# An antibody Fv against a bacterial GIY-YIG domain protein

The starting design was an antibody Fv with no reliably defined position on its target, a bacterial GIY-YIG domain-containing protein. All structures and binding outcomes here were predicted by computer, and none was measured.

Target: MNKRGFVYILTNQNQTVLYIGVTSNLKQRIYQHKNMLVEGFSKKYRTHKLVYYEIAENIESAILREKQLKRWHKDWKVNLIKQSNPDLDDLYDSL

Starting design: VH: QVQLQESGPGLVKPSETLSLTCTVSGFPIDKYLLHWVRQAPGKGLEWLGVIMSDGYIYYNTPFTSRLTISVDTSKNQFSLKLSSVTAADTAVYYCARLGRGGSDHWGQGTLVTVSS VL: EIVLTQSPDFQSVTPKEKVTITCRASQSVLKRLHWYQQKPDQSPKLLIKHASTLESGIPSRFSGSGSGTDFTLTINSLEAEDAATYYCQQSIITHLTFGQGTKLEIK

Co-folded model of the target and the binder:
Amino acid sequence: MNKRGFVYILTNQNQTVLYIGVTSNLKQRIYQHKNMLVEGFSKKYRTHKLVYYEIAENIESAILREKQLKRWHKDWKVNLIKQSNPDLDDLYDSL
Amino acid sequence: QVQLQESGPGLVKPSETLSLTCTVSGFPIDKYLLHWVRQAPGKGLEWLGVIMSDGYIYYNTPFTSRLTISVDTSKNQFSLKLSSVTAADTAVYYCARLGRGGSDHWGQGTLVTVSS
Amino acid sequence: EIVLTQSPDFQSVTPKEKVTITCRASQSVLKRLHWYQQKPDQSPKLLIKHASTLESGIPSRFSGSGSGTDFTLTINSLEAEDAATYYCQQSIITHLTFGQGTKLEIK
Repeated sequence: MNKRGFVYILTNQNQTVLYIGVTSNLKQRIYQHKNMLVEGFSKKYRTHKLVYYEIAENIESAILREKQLKRWHKDWKVNLIKQSNPDLDDLYDSL
Repeated sequence: QVQLQESGPGLVKPSETLSLTCTVSGFPIDKYLLHWVRQAPGKGLEWLGVIMSDGYIYYNTPFTSRLTISVDTSKNQFSLKLSSVTAADTAVYYCARLGRGGSDHWGQGTLVTVSS
Repeated sequence: EIVLTQSPDFQSVTPKEKVTITCRASQSVLKRLHWYQQKPDQSPKLLIKHASTLESGIPSRFSGSGSGTDFTLTINSLEAEDAATYYCQQSIITHLTFGQGTKLEIK
């Protein structure tokens, strides 16, 4: 059984900044973000609200998807998020 | 008006490739999620895969080795190919648009029978 | 995978009665749960979106409720035209899933 990969998008409280990440354990990883345990951009800009994620067949596919999404303009990312999550609800509690 | 219509051969021989096309109109194809769903006779709905608004494709896990989904935006067409079919692949195949709350538009469905 | 389990699988009902169908999710889907009606030889038709919002053109005798893992579709005075199979569907993740269906027949 291959472990699945997750590509996820976080935003800050004011929804002005987006962070894209990849992980094999989504709930644990978002917990780490919310508790400021992840150094770098997410900690600096407080992007802790999970607004979007995709499930890939494996971590390698998720890494490729993450790289693809990181090249997008912000407006394209916001459109993608709102197709499944128009109110930008925090999806963490559904994990 | 929003329309989706499936087309393709209604009969496919075992071990061959099932090929269907969904032609869409009335909405910008790159602004919505599009997906394929099938329904074997007397059975429930089974999700096959989705094309994301940017053209990226996710497949339902059992189908990843046999299923190819593609889009041709210049023709407003969304296609499905399922290789190595058996009688278990006999079903009505639907294409559908995922709106902001559920799948709000469906094609009429096309029956594909896998038989010698 | 998020599994949706409907109850009952089948119900024979009398017109004008109240009918309740349930859908239970294997993990929380928040309110990203939708209900469809499907009549024989027809495509599914969206009835209820986001757990409780009626789709445009759907009669007010249909209502939905719930959040998290437990959801209910209610038909508040069944009409003969409501004989159909009903499905719930979650959209919290890209890997969509449907319930197994609930078939309603008129006595």

Numbering is sequential along each chain. Binder residues are marked VH or VL, and unmarked residues belong to the target. Each round altered the incumbent, the best design so far, and was judged against it.

## The VH loops and the helix around Leu80

Round 1 combined VH p.Lys31Asn in CDR-H1 with VH p.Ser53Asn and p.Tyr56Asn in CDR-H2, at positions whose contacts were unknown. Predicted binding was reduced, and the starting design stayed. The variant could not be placed either, leaving the loss unexplained.

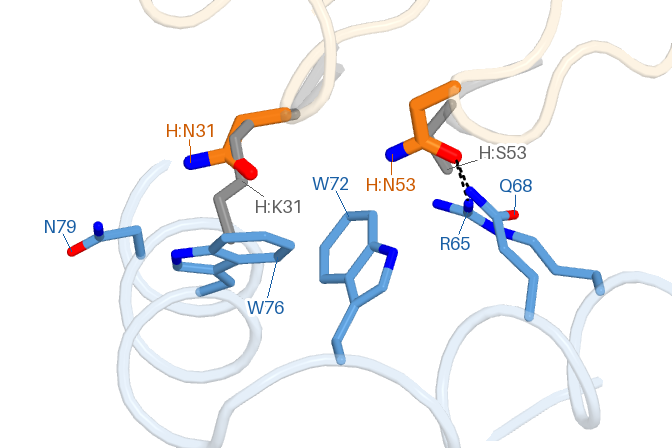
VH p.Ser53Asn and p.Lys31Asn near Arg65, Trp72 and Asn79, with the old binder laid onto the new pose (old side chains gray, new orange, target residues blue). Each close-up shows one of several predicted models, with close polar atoms joined by dashes; the text follows the consensus of the predictions, so the two can differ.

Round 2 made two CDR-H1 changes, VH p.Asp30Asn and p.Leu33Phe, again with no prior contacts to consult. Predicted affinity was higher, and the variant became the incumbent. The Fv now had a defined position, with VH Phe33 against Leu80 and Gln83. VH Asn30 made no lasting contact, so the ring was the likelier contributor, although the changes were not separated.

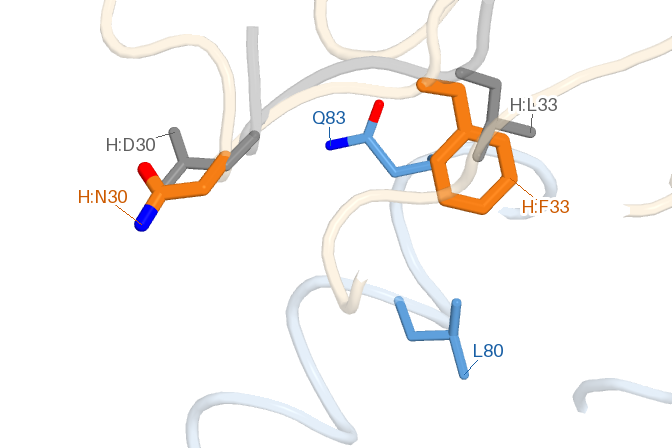
VH p.Leu33Phe and p.Asp30Asn with Leu80 and Gln83.

## The target strand and the loop around Asn85

Round 3 introduced VH p.Tyr32Arg and VL p.Ile93Arg. The CDR-H1 tyrosine had grazed Gln83, and the CDR-L3 isoleucine had rested on the strand residue Tyr53. A large predicted loss followed, and the pose became uncertain. Putting a charge against that aromatic surface may have been costly.

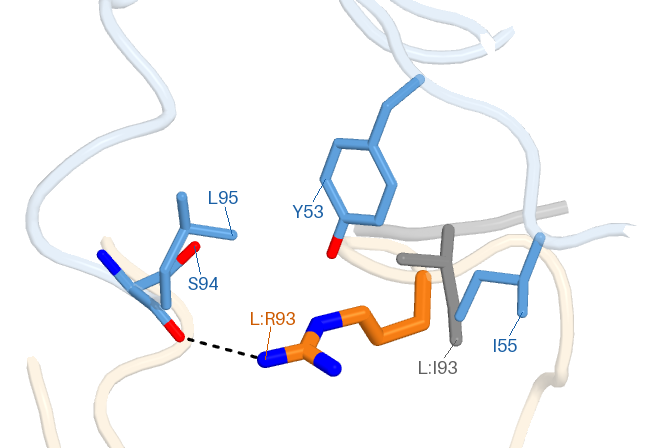
VL p.Ile93Arg beside Tyr53 and Ile55.

Round 4 paired VH p.Tyr58Asn with VL p.Arg32Leu. The CDR-H2 tyrosine had lain against Ile55, while the CDR-L1 arginine had formed a salt bridge with Asp89 and hydrogen bonds to Asn85 and the Ser84 backbone. The pair was predicted to be severely damaging. No dependable pose remained, plausibly because both a ring contact and a charged anchor had gone.

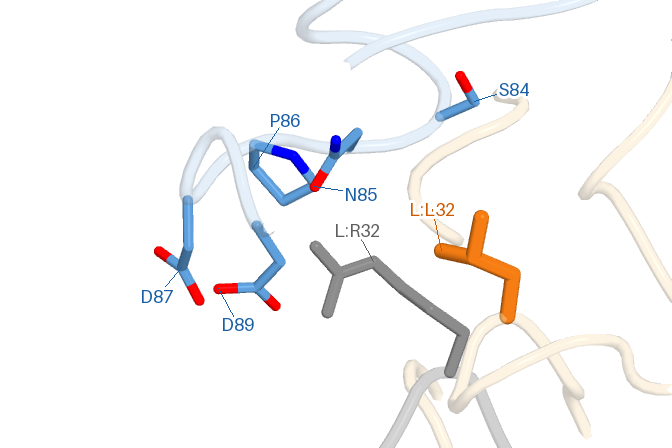
VL p.Arg32Leu beside Ser84, Asn85 and Asp89.

In round 5, VH p.Phe33Leu removed the ring touching Leu80 and Gln83, and VH p.Tyr56Phe took the hydroxyl from a ring lying against Arg65. Predicted affinity was lower, so the incumbent stood. The variant's placement was unresolved, and either change could have been responsible.

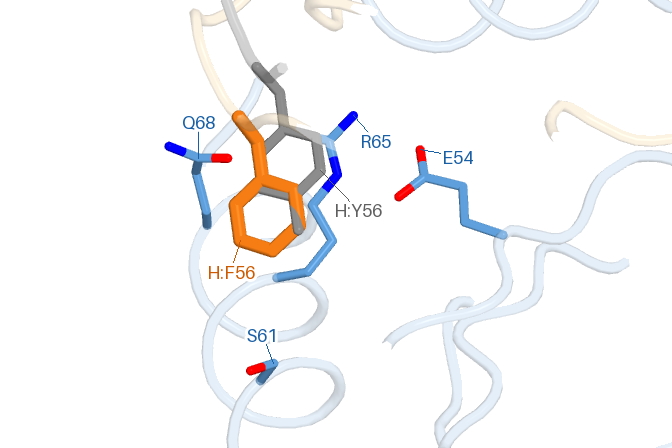
VH p.Tyr56Phe near Glu54, Arg65 and Gln68.

Round 6 changed all three VL loops through p.Arg32Lys, p.His50Leu and p.Thr94His. The arginine had engaged Ser84, Asn85 and Asp89, whereas the histidine had only brushed Pro86 and the threonine Tyr52. Predicted binding was greatly improved, and all three changes were carried forward. VL Lys32 kept the bonds to Asn85 and Asp89, VL Leu50 had no persistent partner, and VL His94 settled against Glu54 and Ile55. Fuller coverage of the strand with the salt bridge intact may explain the gain, though no change was isolated.

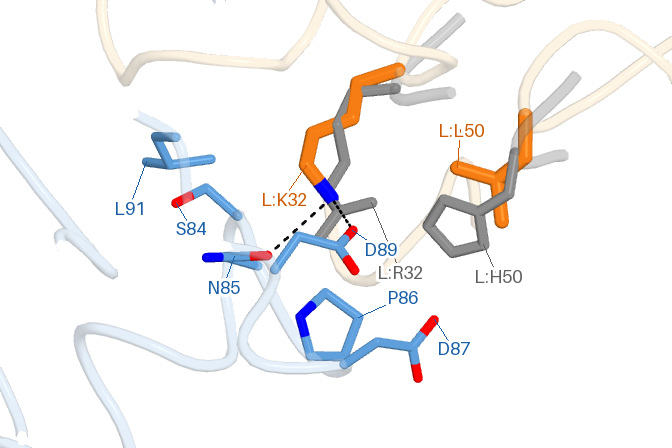
VL p.Arg32Lys and p.His50Leu with Asn85, Pro86 and Asp89.

## CDR-H2 and the surface from Arg65 to Gln83

Round 7 tested VH p.Tyr56Thr and VL p.Leu30Tyr. The tyrosine had contacted Arg65 and Gln68, and the CDR-L1 leucine Leu91 and Ser94. The variant was expected to be a much weaker binder and lacked a clear pose. Threonine may have been too short for one site, or tyrosine too bulky for the other.

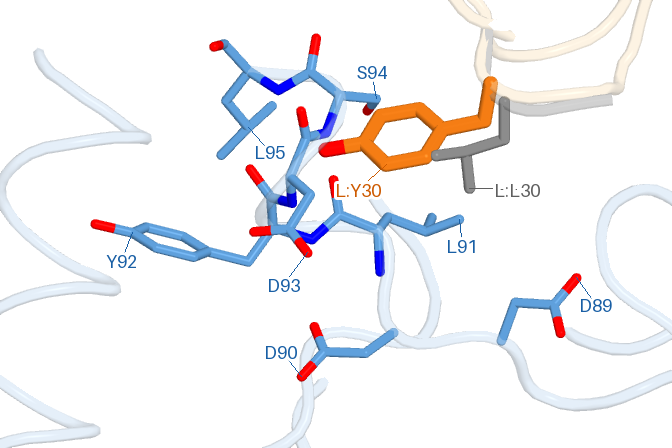
VL p.Leu30Tyr near Leu91 and Ser94, laid onto the earlier design's pose.

Round 8 replaced two salt-bridging residues: VH p.Asp54Ile removed the partner of Arg65, and VL p.Lys32Ser that of Asp89. Predicted affinity was far lower. The Fv could no longer be placed, suggesting that at least one charge pair helped to orient it.

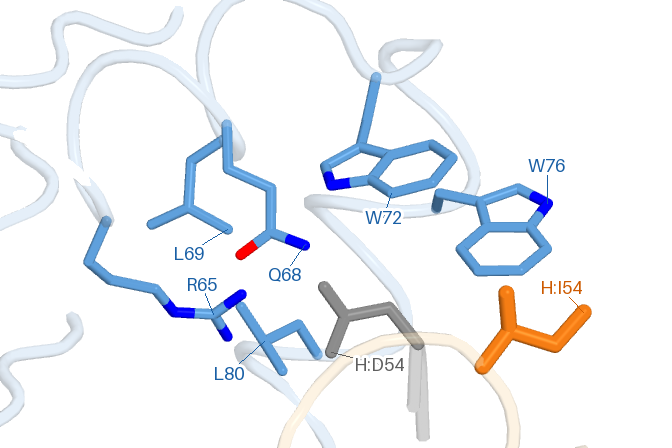
VH p.Asp54Ile near Arg65 and Trp72, laid onto the earlier design's pose.

Round 9 made VH p.Ser53Leu and p.Ile57Thr in CDR-H2. The serine had scarcely reached Asn79 and Leu80, and the isoleucine had no regular contact. The pair was predicted to be advantageous and entered the incumbent. VH Leu53 nestled among Trp72, Trp76, Asn79, Leu80 and Gln83, while VH Thr57 stayed unengaged. The leucine probably buried a largely hydrophobic patch that serine had left open.

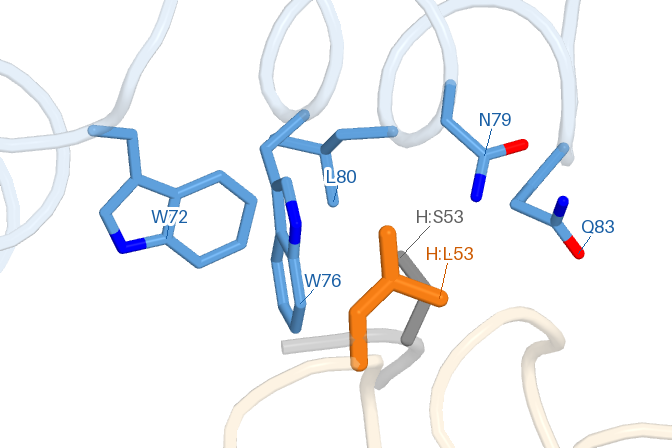
VH p.Ser53Leu among Trp72, Trp76, Asn79, Leu80 and Gln83.

Round 10 applied VH p.Leu53Ser at that patch, VH p.Tyr56Asp at the contact with Arg65 and Gln68, and VL p.Lys32His at the bonds to Asn85 and Asp89. Predicted binding was sharply reduced, with no trustworthy pose. Two large side chains had shrunk, and histidine, mostly neutral, was probably a poor substitute for lysine.

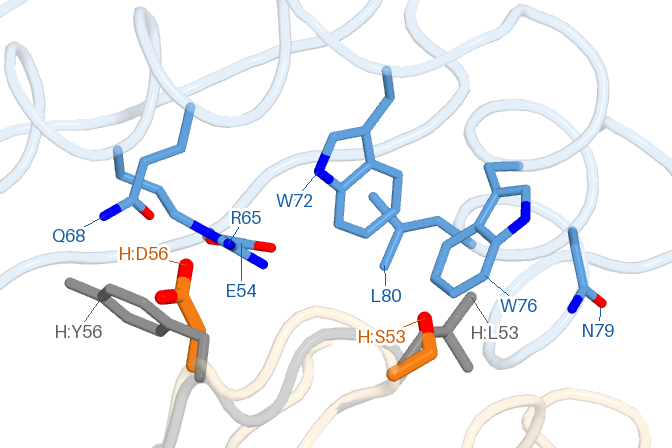
VH p.Leu53Ser and p.Tyr56Asp near Arg65, Trp72 and Trp76, laid onto the earlier design's pose.

## Gln83 and the target's C-terminal end

Round 11 combined VH p.Arg100Lys with VL p.Leu30Lys. The CDR-H3 arginine had hydrogen-bonded to Asn79 and, backbone to backbone, to Gln83; the leucine had touched Leu91 and Ser94. Predicted binding was essentially unchanged, and the incumbent stayed. VH Lys100 held Gln83 but not Asn79, VL Lys30 lay along Asp89 and Leu91 and bonded to the Asp90 backbone, and VL Ile93 reached Ile55. Contacts gained may have offset those lost.

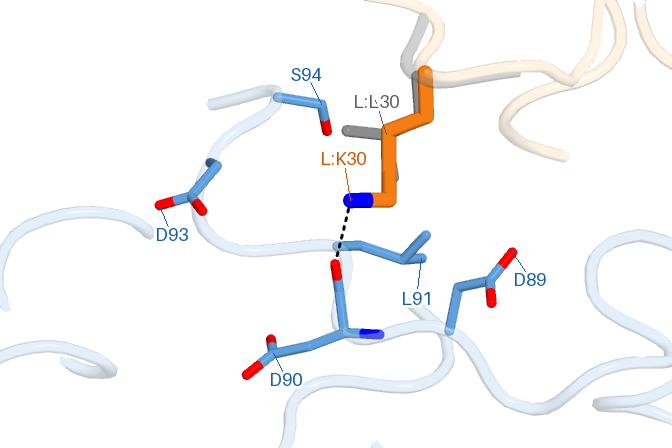
VL p.Leu30Lys with Asp89, Asp90 and Leu91.

Round 12 brought VH p.Phe33Asn and VL p.Ser28Asp. The phenylalanine had covered Leu80 and Gln83, its backbone bonding to the latter, and the CDR-L1 serine had met Ser94. The predicted loss was large, and the pose indeterminate. A polar amide may have suited Leu80 poorly, or the added carboxylate may have been repelled by the acidic target tail.

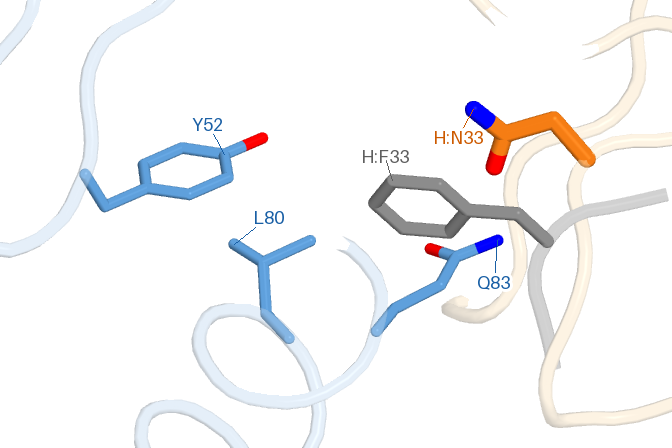
VH p.Phe33Asn with Tyr52, Leu80 and Gln83.

Round 13 altered two partners of Gln83 through VH p.Phe33Val and p.Arg100Tyr. The changes were predicted to be tolerated, without gain, and were not kept. VH Val33 retained the backbone bond to Gln83, whereas VH Tyr100 only skimmed Gln83 and Pro86. VH Leu53 lost Asn79 and Gln83, VL Ile93 gained Ile55, and VL His94 exchanged contact with Glu54 for Tyr52 and Ser84. This redistribution perhaps compensated for the missing phenylalanine and arginine.

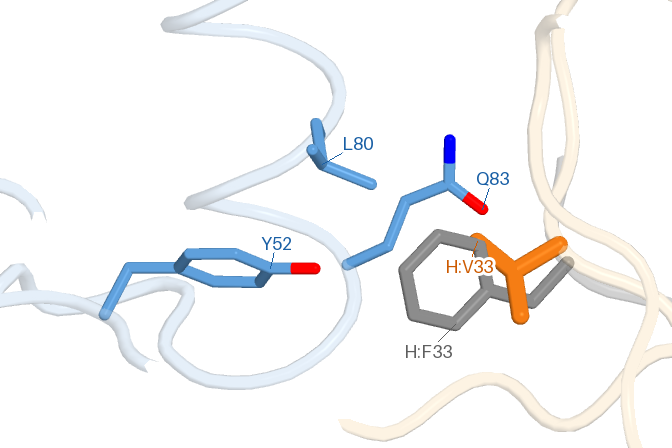
VH p.Phe33Val with Tyr52, Leu80 and Gln83.

Round 14 comprised VH p.Phe33Met, VH p.Tyr58Ile and VL p.Ile92Asn. The old residues had, respectively, covered Leu80 and Gln83, hydrogen-bonded to Glu54, and leaned on Leu91. This design was expected to be a weaker binder. VH Met33 kept only Gln83, VH Ile58 disengaged, and VH Met52 and VH Leu53 shed contacts. New hydrogen bonds from VL Asn92 to Ser94 and VL His94 to Tyr52 apparently did not repay the lost packing.

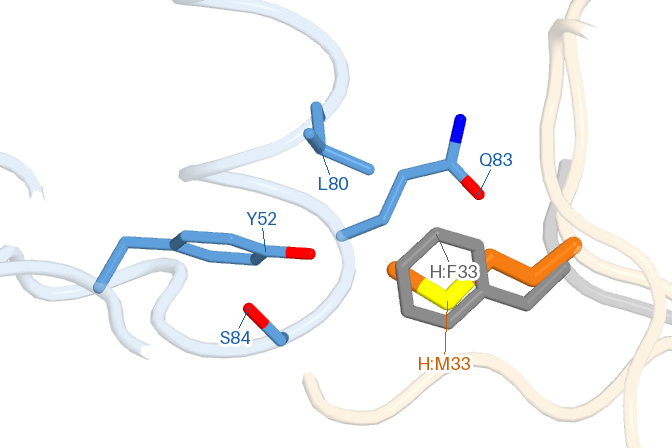
VH p.Phe33Met near Leu80, Gln83 and Ser84.

## Around Arg65, Asp89 and Leu91

Round 15 introduced VH p.Asn30Gly and p.Asp54Gly. The asparagine had grazed Trp76, while the aspartate had paired with Arg65 and rested on Trp72. Predicted affinity was much lower. Backbone bonds formed from VH Gly54 to Gln68 and VH Leu53 to Arg65, but the salt bridge vanished, as did the VH Phe33 bond to Gln83 and some CDR-H2 packing. Lost charge pairing and looser loops were plausible causes.

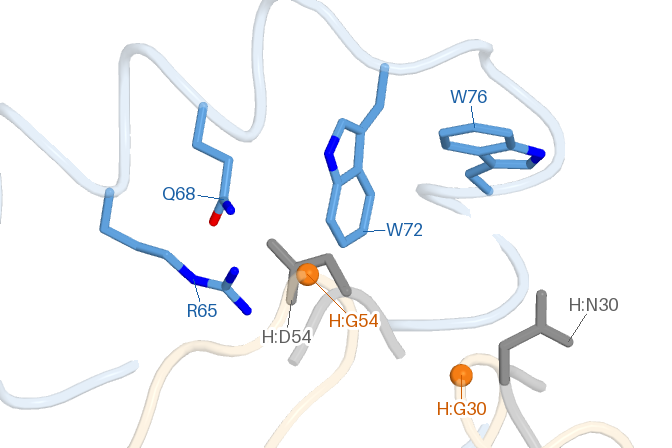
VH p.Asp54Gly and p.Asn30Gly with Arg65, Gln68, Trp72 and Trp76.

Round 16 joined VL p.Lys32Met, at the partner of Asn85 and Asp89, to VL p.Ser91His, at a CDR-L3 residue lightly touching Ser84. Together they were predicted to be highly damaging, and no clear pose emerged. Methionine offered length without charge, and histidine may have crowded the target loop.

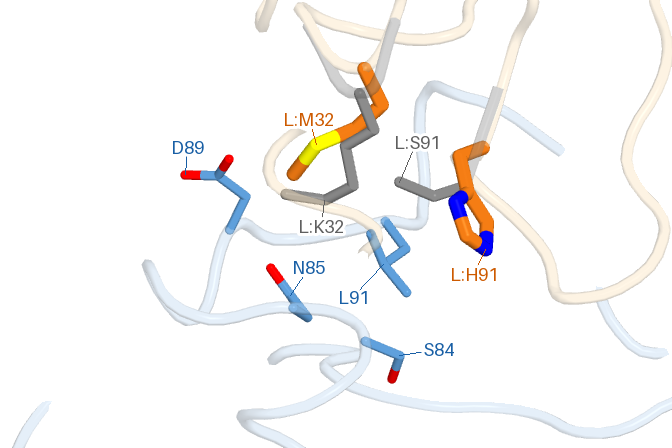
VL p.Lys32Met and p.Ser91His with Ser84, Asn85 and Asp89.

Round 17 tested VH p.Gly99Leu, in CDR-H3 at the fringe of Gln83, and VL p.Leu30Ile, against Leu91 and Ser94. Predicted binding was about the same, and the incumbent remained. Both new residues reproduced the old contacts, which probably explained the tolerance; VL Ile92 also reached Ser94, and VL Ile93 reached Ile55.

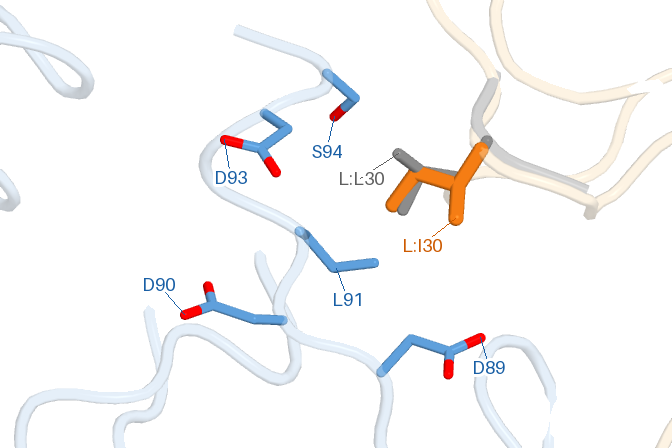
VL p.Leu30Ile beside Leu91 and Ser94.

## The whole interface

The best design came from round 9 and was expected to be a far stronger binder than the start, with a confidently modelled interface. It carried VH p.Asp30Asn, p.Leu33Phe, p.Ser53Leu and p.Ile57Thr, with VL p.Arg32Lys, p.His50Leu and p.Thr94His.

Final design: VH: QVQLQESGPGLVKPSETLSLTCTVSGFPINKYFLHWVRQAPGKGLEWLGVIMLDGYTYYNTPFTSRLTISVDTSKNQFSLKLSSVTAADTAVYYCARLGRGGSDHWGQGTLVTVSS VL: EIVLTQSPDFQSVTPKEKVTITCRASQSVLKKLHWYQQKPDQSPKLLIKLASTLESGIPSRFSGSGSGTDFTLTINSLEAEDAATYYCQQSIIHHLTFGQGTKLEIK

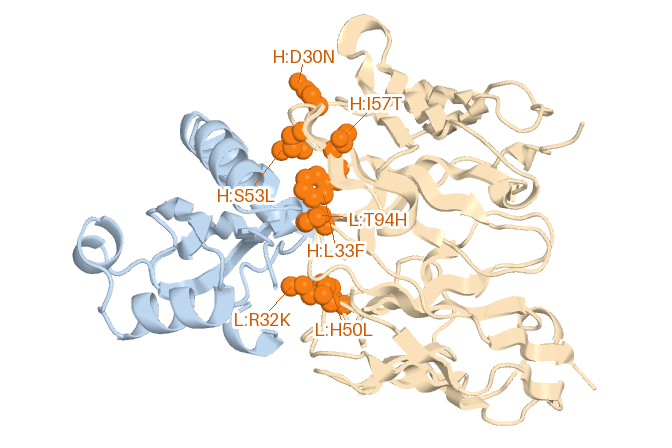
The final complex, with the target pale blue, the binder pale orange and side chains differing from the start as orange spheres.

Because changes always came in groups, preferences at single positions remained inferences. The predictions favored hydrophobic cover for the surface around Trp76 and Leu80, supplied by VH Leu53 and VH Phe33, although valine could replace the latter in one combination. They favored complementary charges at two sites: VH Asp54 facing Arg65, and lysine or arginine at VL 32 facing Asn85 and Asp89. Rings suited VH 56 against Arg65 and Gln68, and VH 58 and VL 94 along the strand at Glu54. Isoleucines at VL 92 and VL 93 covered Leu91 and Tyr53.

VH 99, VH 100 and VL 30 allowed some variation. The predictions disfavored designs that neutralized either salt bridge, replaced the CDR-H2 tyrosines, or put polar side chains at VH 33, VH 53, VL 92 or VL 93.